Interviewer: How does a minibinder cover exposed aromatic rings on a helix while also satisfying the polar groups nearby? That is the problem at this site on a DUF2218 domain-containing protein from Acinetobacter.

The target is: MRTLQFTANCENHSNSHNHGENVCYVTQEYVTTLLLKQLSQYGFKAETTHSDEDLAVSVENHPIGLGVNCHLNDQGVLTCEISAHADEEQAWFKKIATQSMIKQLANAVENTLKEDDAFSGFEWKV

The starting binder is: SKSFEEIMKELKEAFNYLLEQIRKGYLLLEDLELFLEEMEKFIEENMEQLKGRESGIIEFEEYAKEAMKKEGLSESDFIKIFRRLRRMLRRIAN

Folding the sequences together gives this model.
Amino acid sequence: MRTLQFTANCENHSNSHNHGENVCYVTQEYVTTLLLKQLSQYGFKAETTHSDEDLAVSVENHPIGLGVNCHLNDQGVLTCEISAHADEEQAWFKKIATQSMIKQLANAVENTLKEDDAFSGFEWKV
Amino acid sequence: SKSFEEIMKELKEAFNYLLEQIRKGYLLLEDLELFLEEMEKFIEENMEQLKGRESGIIEFEEYAKEAMKKEGLSESDFIKIFRRLRRMLRRIAN
Repeated sequence: MRTLQFTANCENHSNSHNHGENVCYVTQEYVTTLLLKQLSQYGFKAETTHSDEDLAVSVENHPIGLGVNCHLNDQGVLTCEISAHADEEQAWFKKIATQSMIKQLANAVENTLKEDDAFSGFEWKV
Repeated sequence: SKSFEEIMKELKEAFNYLLEQIRKGYLLLEDLELFLEEMEKFIEENMEQLKGRESGIIEFEEYAKEAMKKEGLSESDFIKIFRRLRRMLRRIAN
């Protein structure tokens, strides 16, 4: 499981003359919508769930279930947590495919987000 | 705890799975290192049942070579990694 931390550049999404409370419209829904549209270029199929924070992610003809959880906290910090649908009590060697797919999805998410000018401050958390 | 026969079967299954994932294109080159790391952990967890069974090591090496040949791979394609595998399995024999 890997977590990408980053911030939104709210000035890119706000009027330049915001005189009251600074409102940033970049939310976890903005992030999940972006990933929904772009992950297919990396070979991943993303689908919405019942949560605006979560995407279900799959790979064609591979039984693995993956996920991305996108969350905006009270301090304006965004995270994308990459995971596998995980409680498979599988033989140890099948974990290799899981770890590889998590890494590949993590790279795809990072590359997608870095192409959007709305974000900065990327850092991988352990 | 697992028997020697169960451990060797699981090693063969693991190797076949690795080759299948490579053939399907699902693994990155660096994933071979992950496979070796996890195989080492598995062997260490089962060391008491494996120690002194050199014939099993020979059988597994022969099995692995034949499986790679069937997939069109050679030892030279993975020479560094295969040497590491052999060194680890020979430690089991001692």

Designer: The site comprises a helical stretch from target Trp92 to Gln104 and a loop from target Val59 to His62. All structures and binding changes here are computed, not measured. Each trial edits the incumbent, the best design so far, and is compared with it.

Interviewer: How do E13D, Y26Q and E38W together alter the interaction?

Designer: The predicted interaction is greatly diminished. Beforehand, binder Glu13 rests against target Phe93 and binder Glu38 against target Trp92, while binder Tyr26 touches target His62 and Met101 and hydrogen-bonds to the Asn61 backbone. The variant cannot be placed reliably, and no single edit can be blamed.

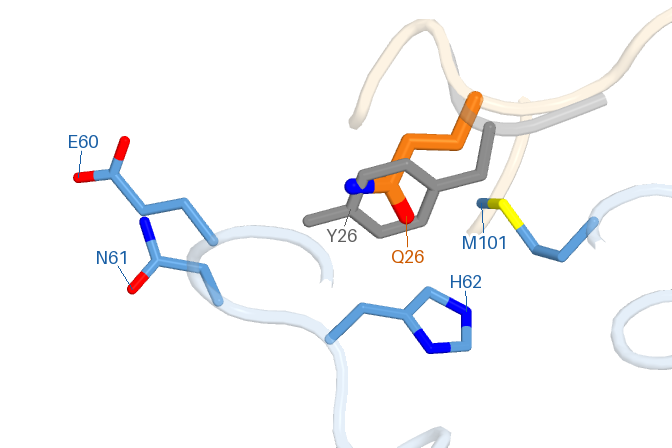
Y26Q laid onto the earlier design's pose, with the old side chain gray, the new one orange, and target Glu60, Asn61, His62 and Met101 blue. Throughout, dashed lines are the polar contacts of just the one model drawn; the description keeps to bonds found in a majority of the models.

Interviewer: How does binding shift, if at all, with Y26S alone?

Designer: It shifts downward in the prediction, leaving the pose uncertain. Serine keeps a hydroxyl but is probably too short to span the target's loop and helix as the tyrosine ring does.

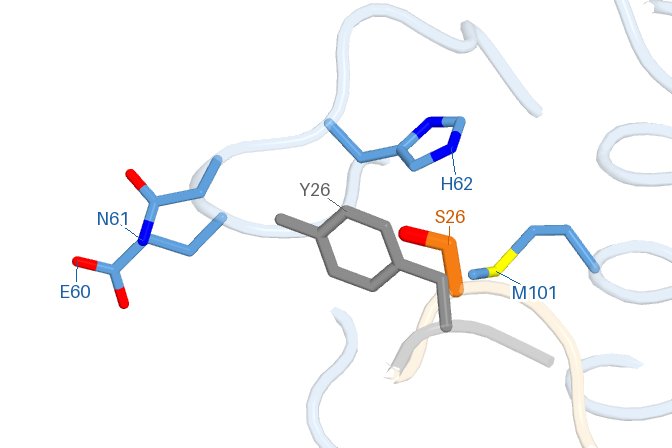
Y26S beside target Glu60, Asn61, His62 and Met101.

Interviewer: Briefly: F42K and binding?

Designer: Essentially no predicted effect, so the incumbent stays. On the binder's second helix, lysine lies against target Trp92 as phenylalanine does, plausibly through its methylene groups. Binder Phe35 also gains contact with target Phe93.

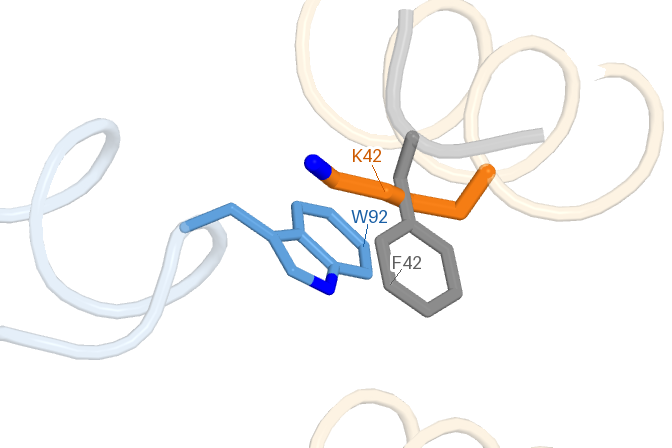
F42K beside target Trp92.

Interviewer: What happens when the binder carries E13F, F35M and F42K?

Designer: Predicted binding improves, making this the incumbent. Binder Phe13 and Lys42 retain contact with target Phe93 and Trp92, respectively. Binder Met35 only grazes target Trp92 and Ile96, where phenylalanine fits closely, but binder Leu18 now reaches target Phe93 and Ile96. The credit belongs to the combination.

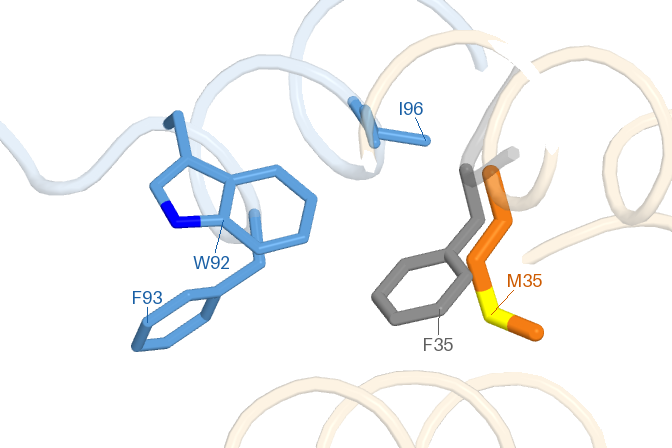
F35M beside target Trp92, Phe93 and Ile96.

Interviewer: Would M35L tighten or loosen the grip?

Designer: Loosen it greatly, the model predicts, with no dependable pose. Methionine's faint contacts with target Trp92 and Ile96 hardly explain that. Perhaps branched leucine fits poorly where a flexible chain can adapt.

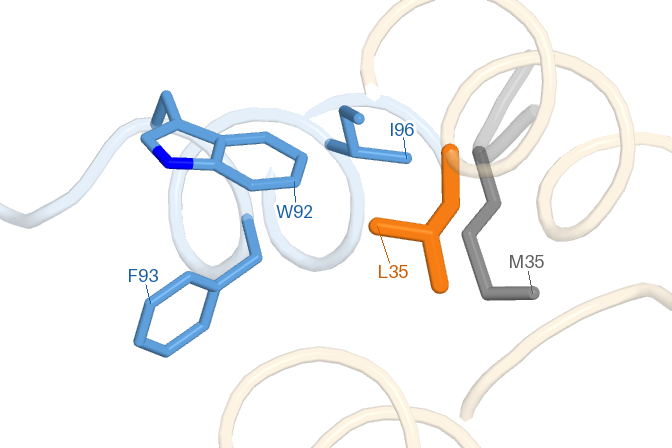
M35L beside target Trp92, Phe93 and Ile96.

Interviewer: After F13Y, L28K and D31A, does the binder attach better?

Designer: No, it is predicted to attach about as before, and the edits are dropped. Binder Tyr13 still meets target Phe93. Binder Lys28 stays against target Gln104, and its backbone hydrogen bond moves there from target Ser100. Binder Ala31 loses aspartate's hydrogen bond to Ser100 and salt bridge to target Lys103. New contacts elsewhere, including binder Leu18 with target Ala97, may offset the losses.

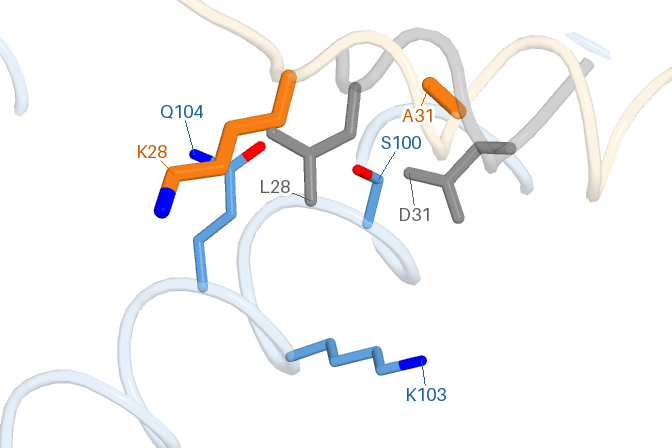
L28K and D31A beside target Ser100, Lys103 and Gln104.

Interviewer: How do E10G, E30R and E38D alter the interaction?

Designer: The modelled interaction is sharply diminished, with no trustworthy pose. In the incumbent, binder Glu10 hydrogen-bonds to target Trp92, Glu30 pairs with target Lys103, and Glu38 leans on target Trp92 and Ile96. Removing a side chain, reversing a charge and shortening a reach could each contribute.

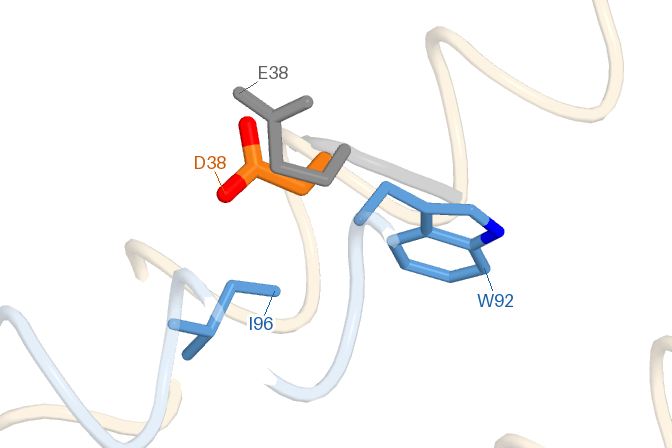
E38D laid onto the earlier design's pose, beside target Trp92 and Ile96.

Interviewer: How does binding shift with Y17F, Y26S and D31S?

Designer: Far downward, by prediction, and the pose is unresolved. Binder Tyr17, which covers target Phe93 and Lys94, loses its hydroxyl. Binder Tyr26 loses its ring, and Asp31 the charge that pairs with target Lys103. Y26S is unfavorable alone in the starting design, so it probably contributes here.

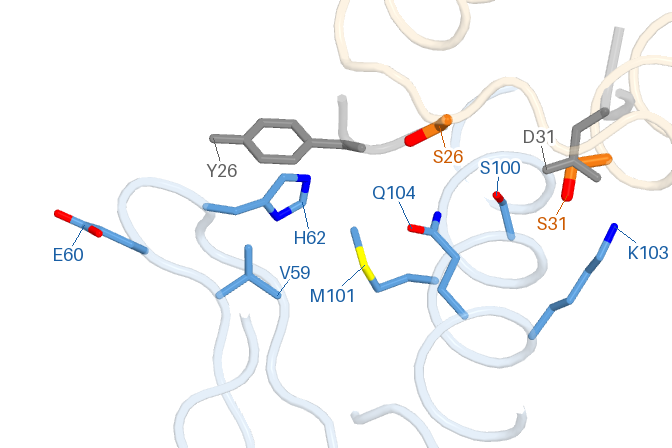
Y26S and D31S laid onto the earlier design's pose, near target Val59, Glu60, His62, Ser100, Met101, Lys103 and Gln104.

Interviewer: Briefly: L18A and binding?

Designer: Improves it in the model, so this becomes the incumbent. Alanine on the binder's first helix gives up leucine's contacts with target Phe93 and Ile96, but binder Met35 now settles against both, and binder Leu28 reaches target Lys103. The smaller residue may make room for methionine.

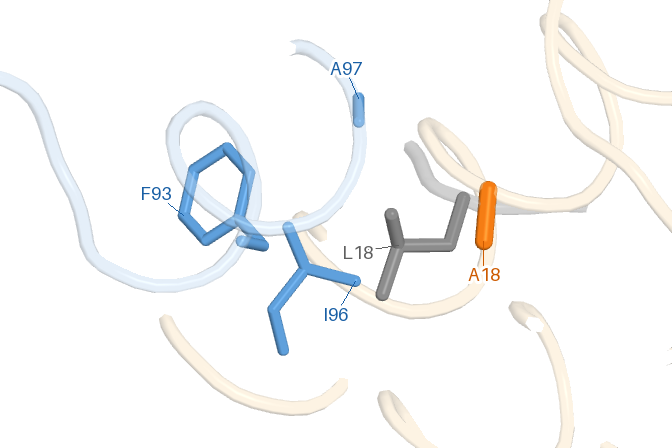
L18A beside target Phe93, Ile96 and Ala97.

Interviewer: What happens to binding with L89A?

Designer: It is expected to stay level, and the edit is not kept. Neither residue, on the binder's fourth helix, makes lasting contact with the target.

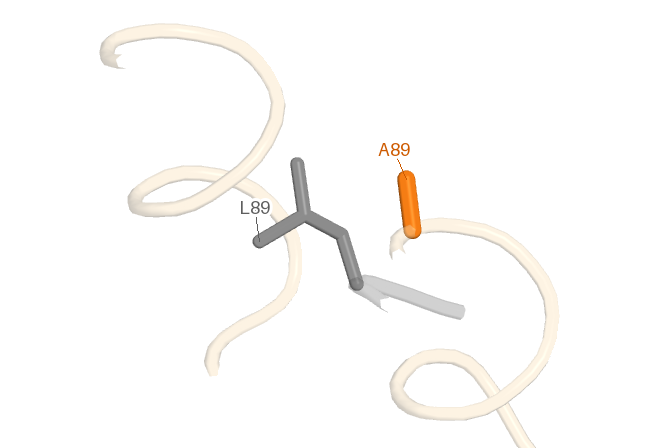
L89A, with no target residue close enough to draw.

Interviewer: Would K42G tighten or loosen the grip?

Designer: Loosen it greatly, according to the prediction. Glycine loses lysine's contact with target Trp92, although binder Met35 picks one up. Less cover for that ring and glycine's tendency to destabilize helices are both plausible causes.

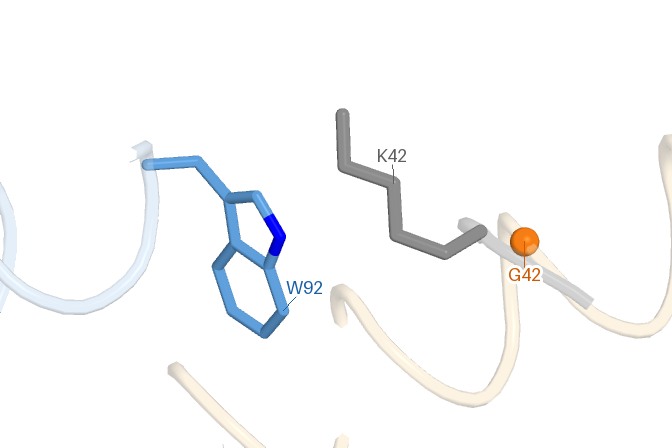
K42G beside target Trp92.

Interviewer: After E40L, does the binder attach better?

Designer: Yes, it is predicted to attach better, and this is the new incumbent. Neither glutamate nor leucine at this second-helix position steadily touches the target, so the contacts do not explain the gain.

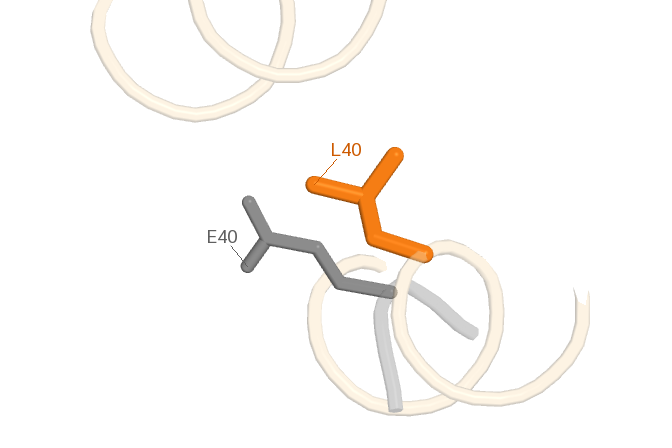
E40L, with no target residue close enough to draw.

Interviewer: How does K42F alter the interaction?

Designer: The computed interaction is greatly diminished. Phenylalanine fails to hold lysine's contact with target Trp92. In the starting design both residues reach that ring and fare alike, so the preference apparently depends on the surrounding edits.

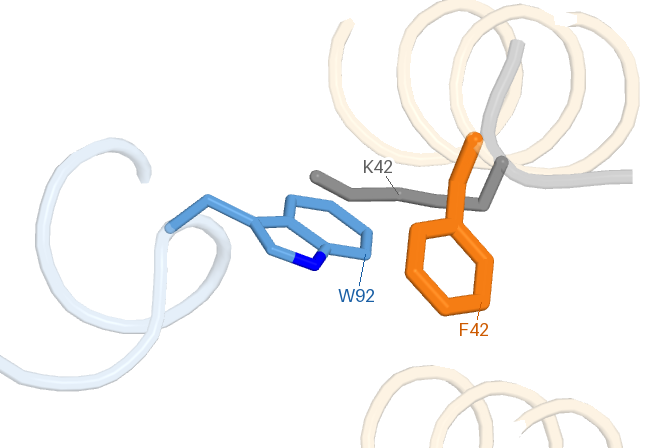
K42F beside target Trp92.

Interviewer: Does binding shift with F13E?

Designer: It doesn't shift appreciably in the model, and binder Phe13 stays. Glutamate also lies against target Phe93, presumably through its methylenes, suggesting that this contact needs no ring from the binder.

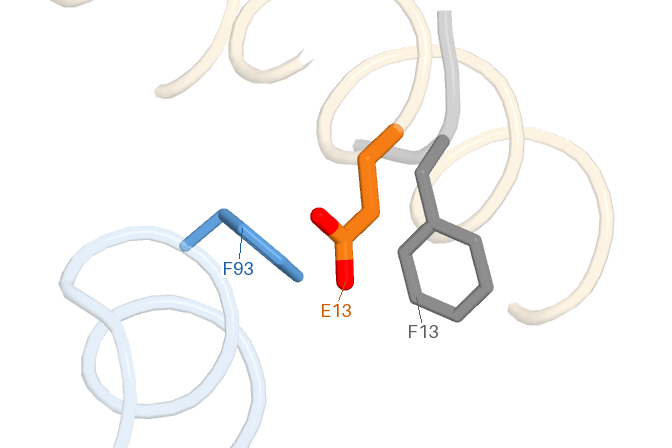
F13E beside target Phe93.

Interviewer: Briefly: F13I, Y26T and M35F, and binding?

Designer: They impair predicted binding severely. Binder Ile13 only brushes target Phe93. Binder Thr26 keeps target His62, Met101 and Gln104, but loses Val59 and the hydrogen bond to the Glu60 backbone. Binder Phe35 trades target Ala97 for Trp92. The three effects cannot be separated.

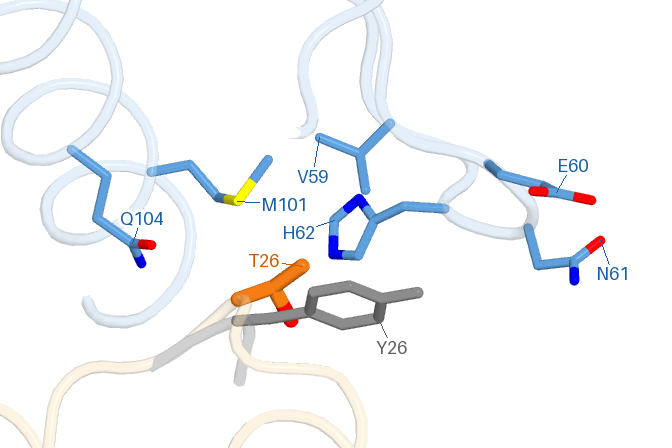
Y26T beside target Val59, Glu60, Asn61, His62, Met101 and Gln104.

Interviewer: What happens to binding with F13L?

Designer: It is expected to deteriorate. Leucine has no lasting contact with target Phe93. Since phenylalanine, tyrosine and glutamate all maintain one, reach and shape seem to matter more here than hydrophobicity.

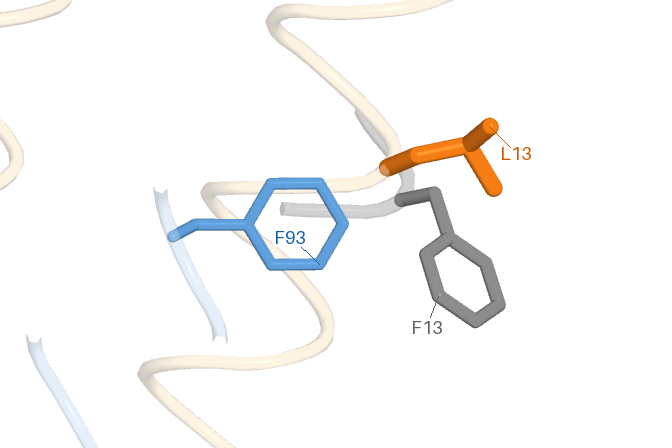
F13L beside target Phe93.

Interviewer: Would L34E tighten or loosen the grip?

Designer: Loosen it, the model says. Binder Leu34 only skims target Ile96, and glutamate makes fuller contact. That may be costly, because a carboxylate beside a hydrocarbon sheds water without gaining a polar partner.

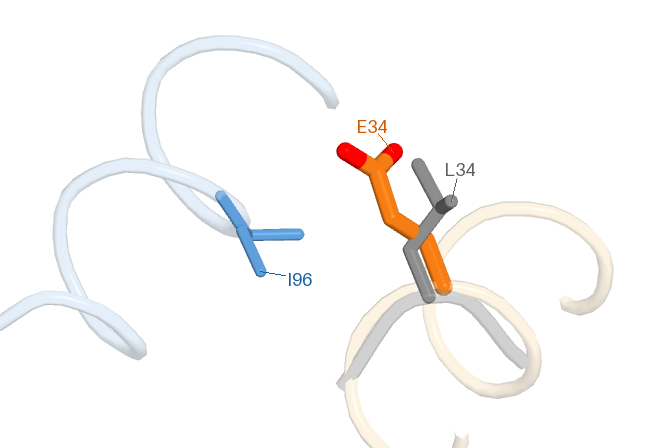
L34E beside target Ile96.

Interviewer: After L28Q, does the binder attach better?

Designer: No, it is predicted to attach less well. In the binder's loop, Leu28 lies along target Lys103 and Gln104, its backbone hydrogen-bonded to target Ser100. Glutamine scarcely meets Ser100 and Gln104, and binder Asp31 loses its salt bridge to Lys103. Leucine, like lysine, probably offers a more suitable hydrocarbon surface.

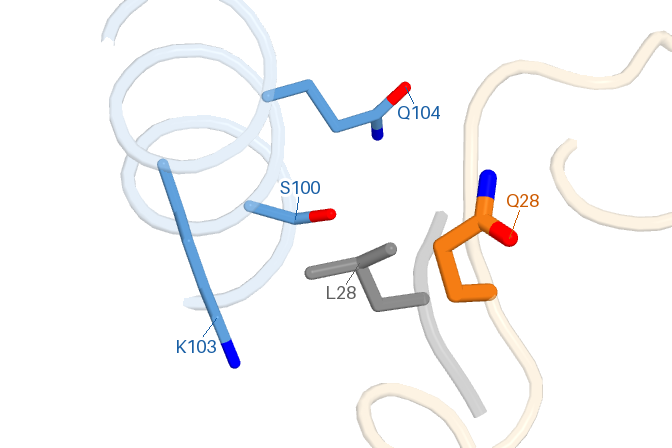
L28Q beside target Ser100, Lys103 and Gln104.

Interviewer: Which design is best overall?

Designer: The incumbent carrying E13F, L18A, F35M, E40L and F42K, which is predicted to bind far better than the start, with a confidently modelled interface.

Its sequence is: SKSFEEIMKELKFAFNYALEQIRKGYLLLEDLELMLEEMLKKIEENMEQLKGRESGIIEFEEYAKEAMKKEGLSESDFIKIFRRLRRMLRRIAN

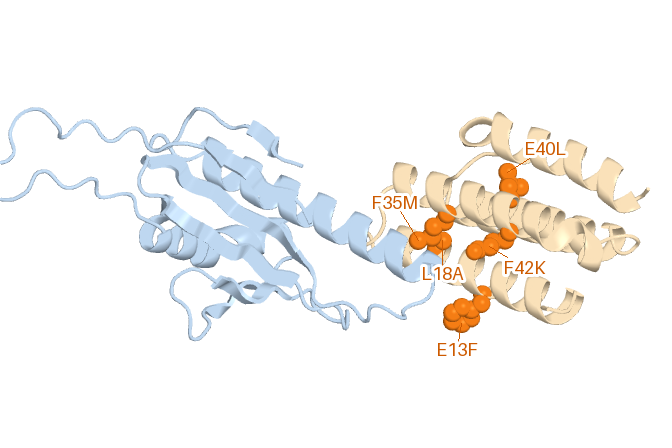
The whole final complex, with the target pale blue, the binder pale orange and side chains that differ from the start as orange spheres.

Interviewer: What does this target want from a binder?

Designer: The predictions favor well-fitted cover for its exposed rings. Binder Glu10, Ala14, Glu38, Met39 and a long lysine at 42 surround target Trp92. Target Phe93 takes binder Tyr17 and phenylalanine or glutamate at 13, along with flexible Met35, which packs more fully when position 18 is small. Leucine is favored at binder position 40, without evident target contact.

Further along, they favor binder Tyr26 bridging the target's loop and helix, a hydrocarbon surface at 28, and binder Glu30 and Asp31 facing target Lys103, though neither acid is tested alone and Asp31 is dispensable in one combination. In the binder backgrounds tried, they disfavor a short residue at 26, leucine at 13 or 35, glutamine at 28, glutamate at 34, and glycine or phenylalanine at 42.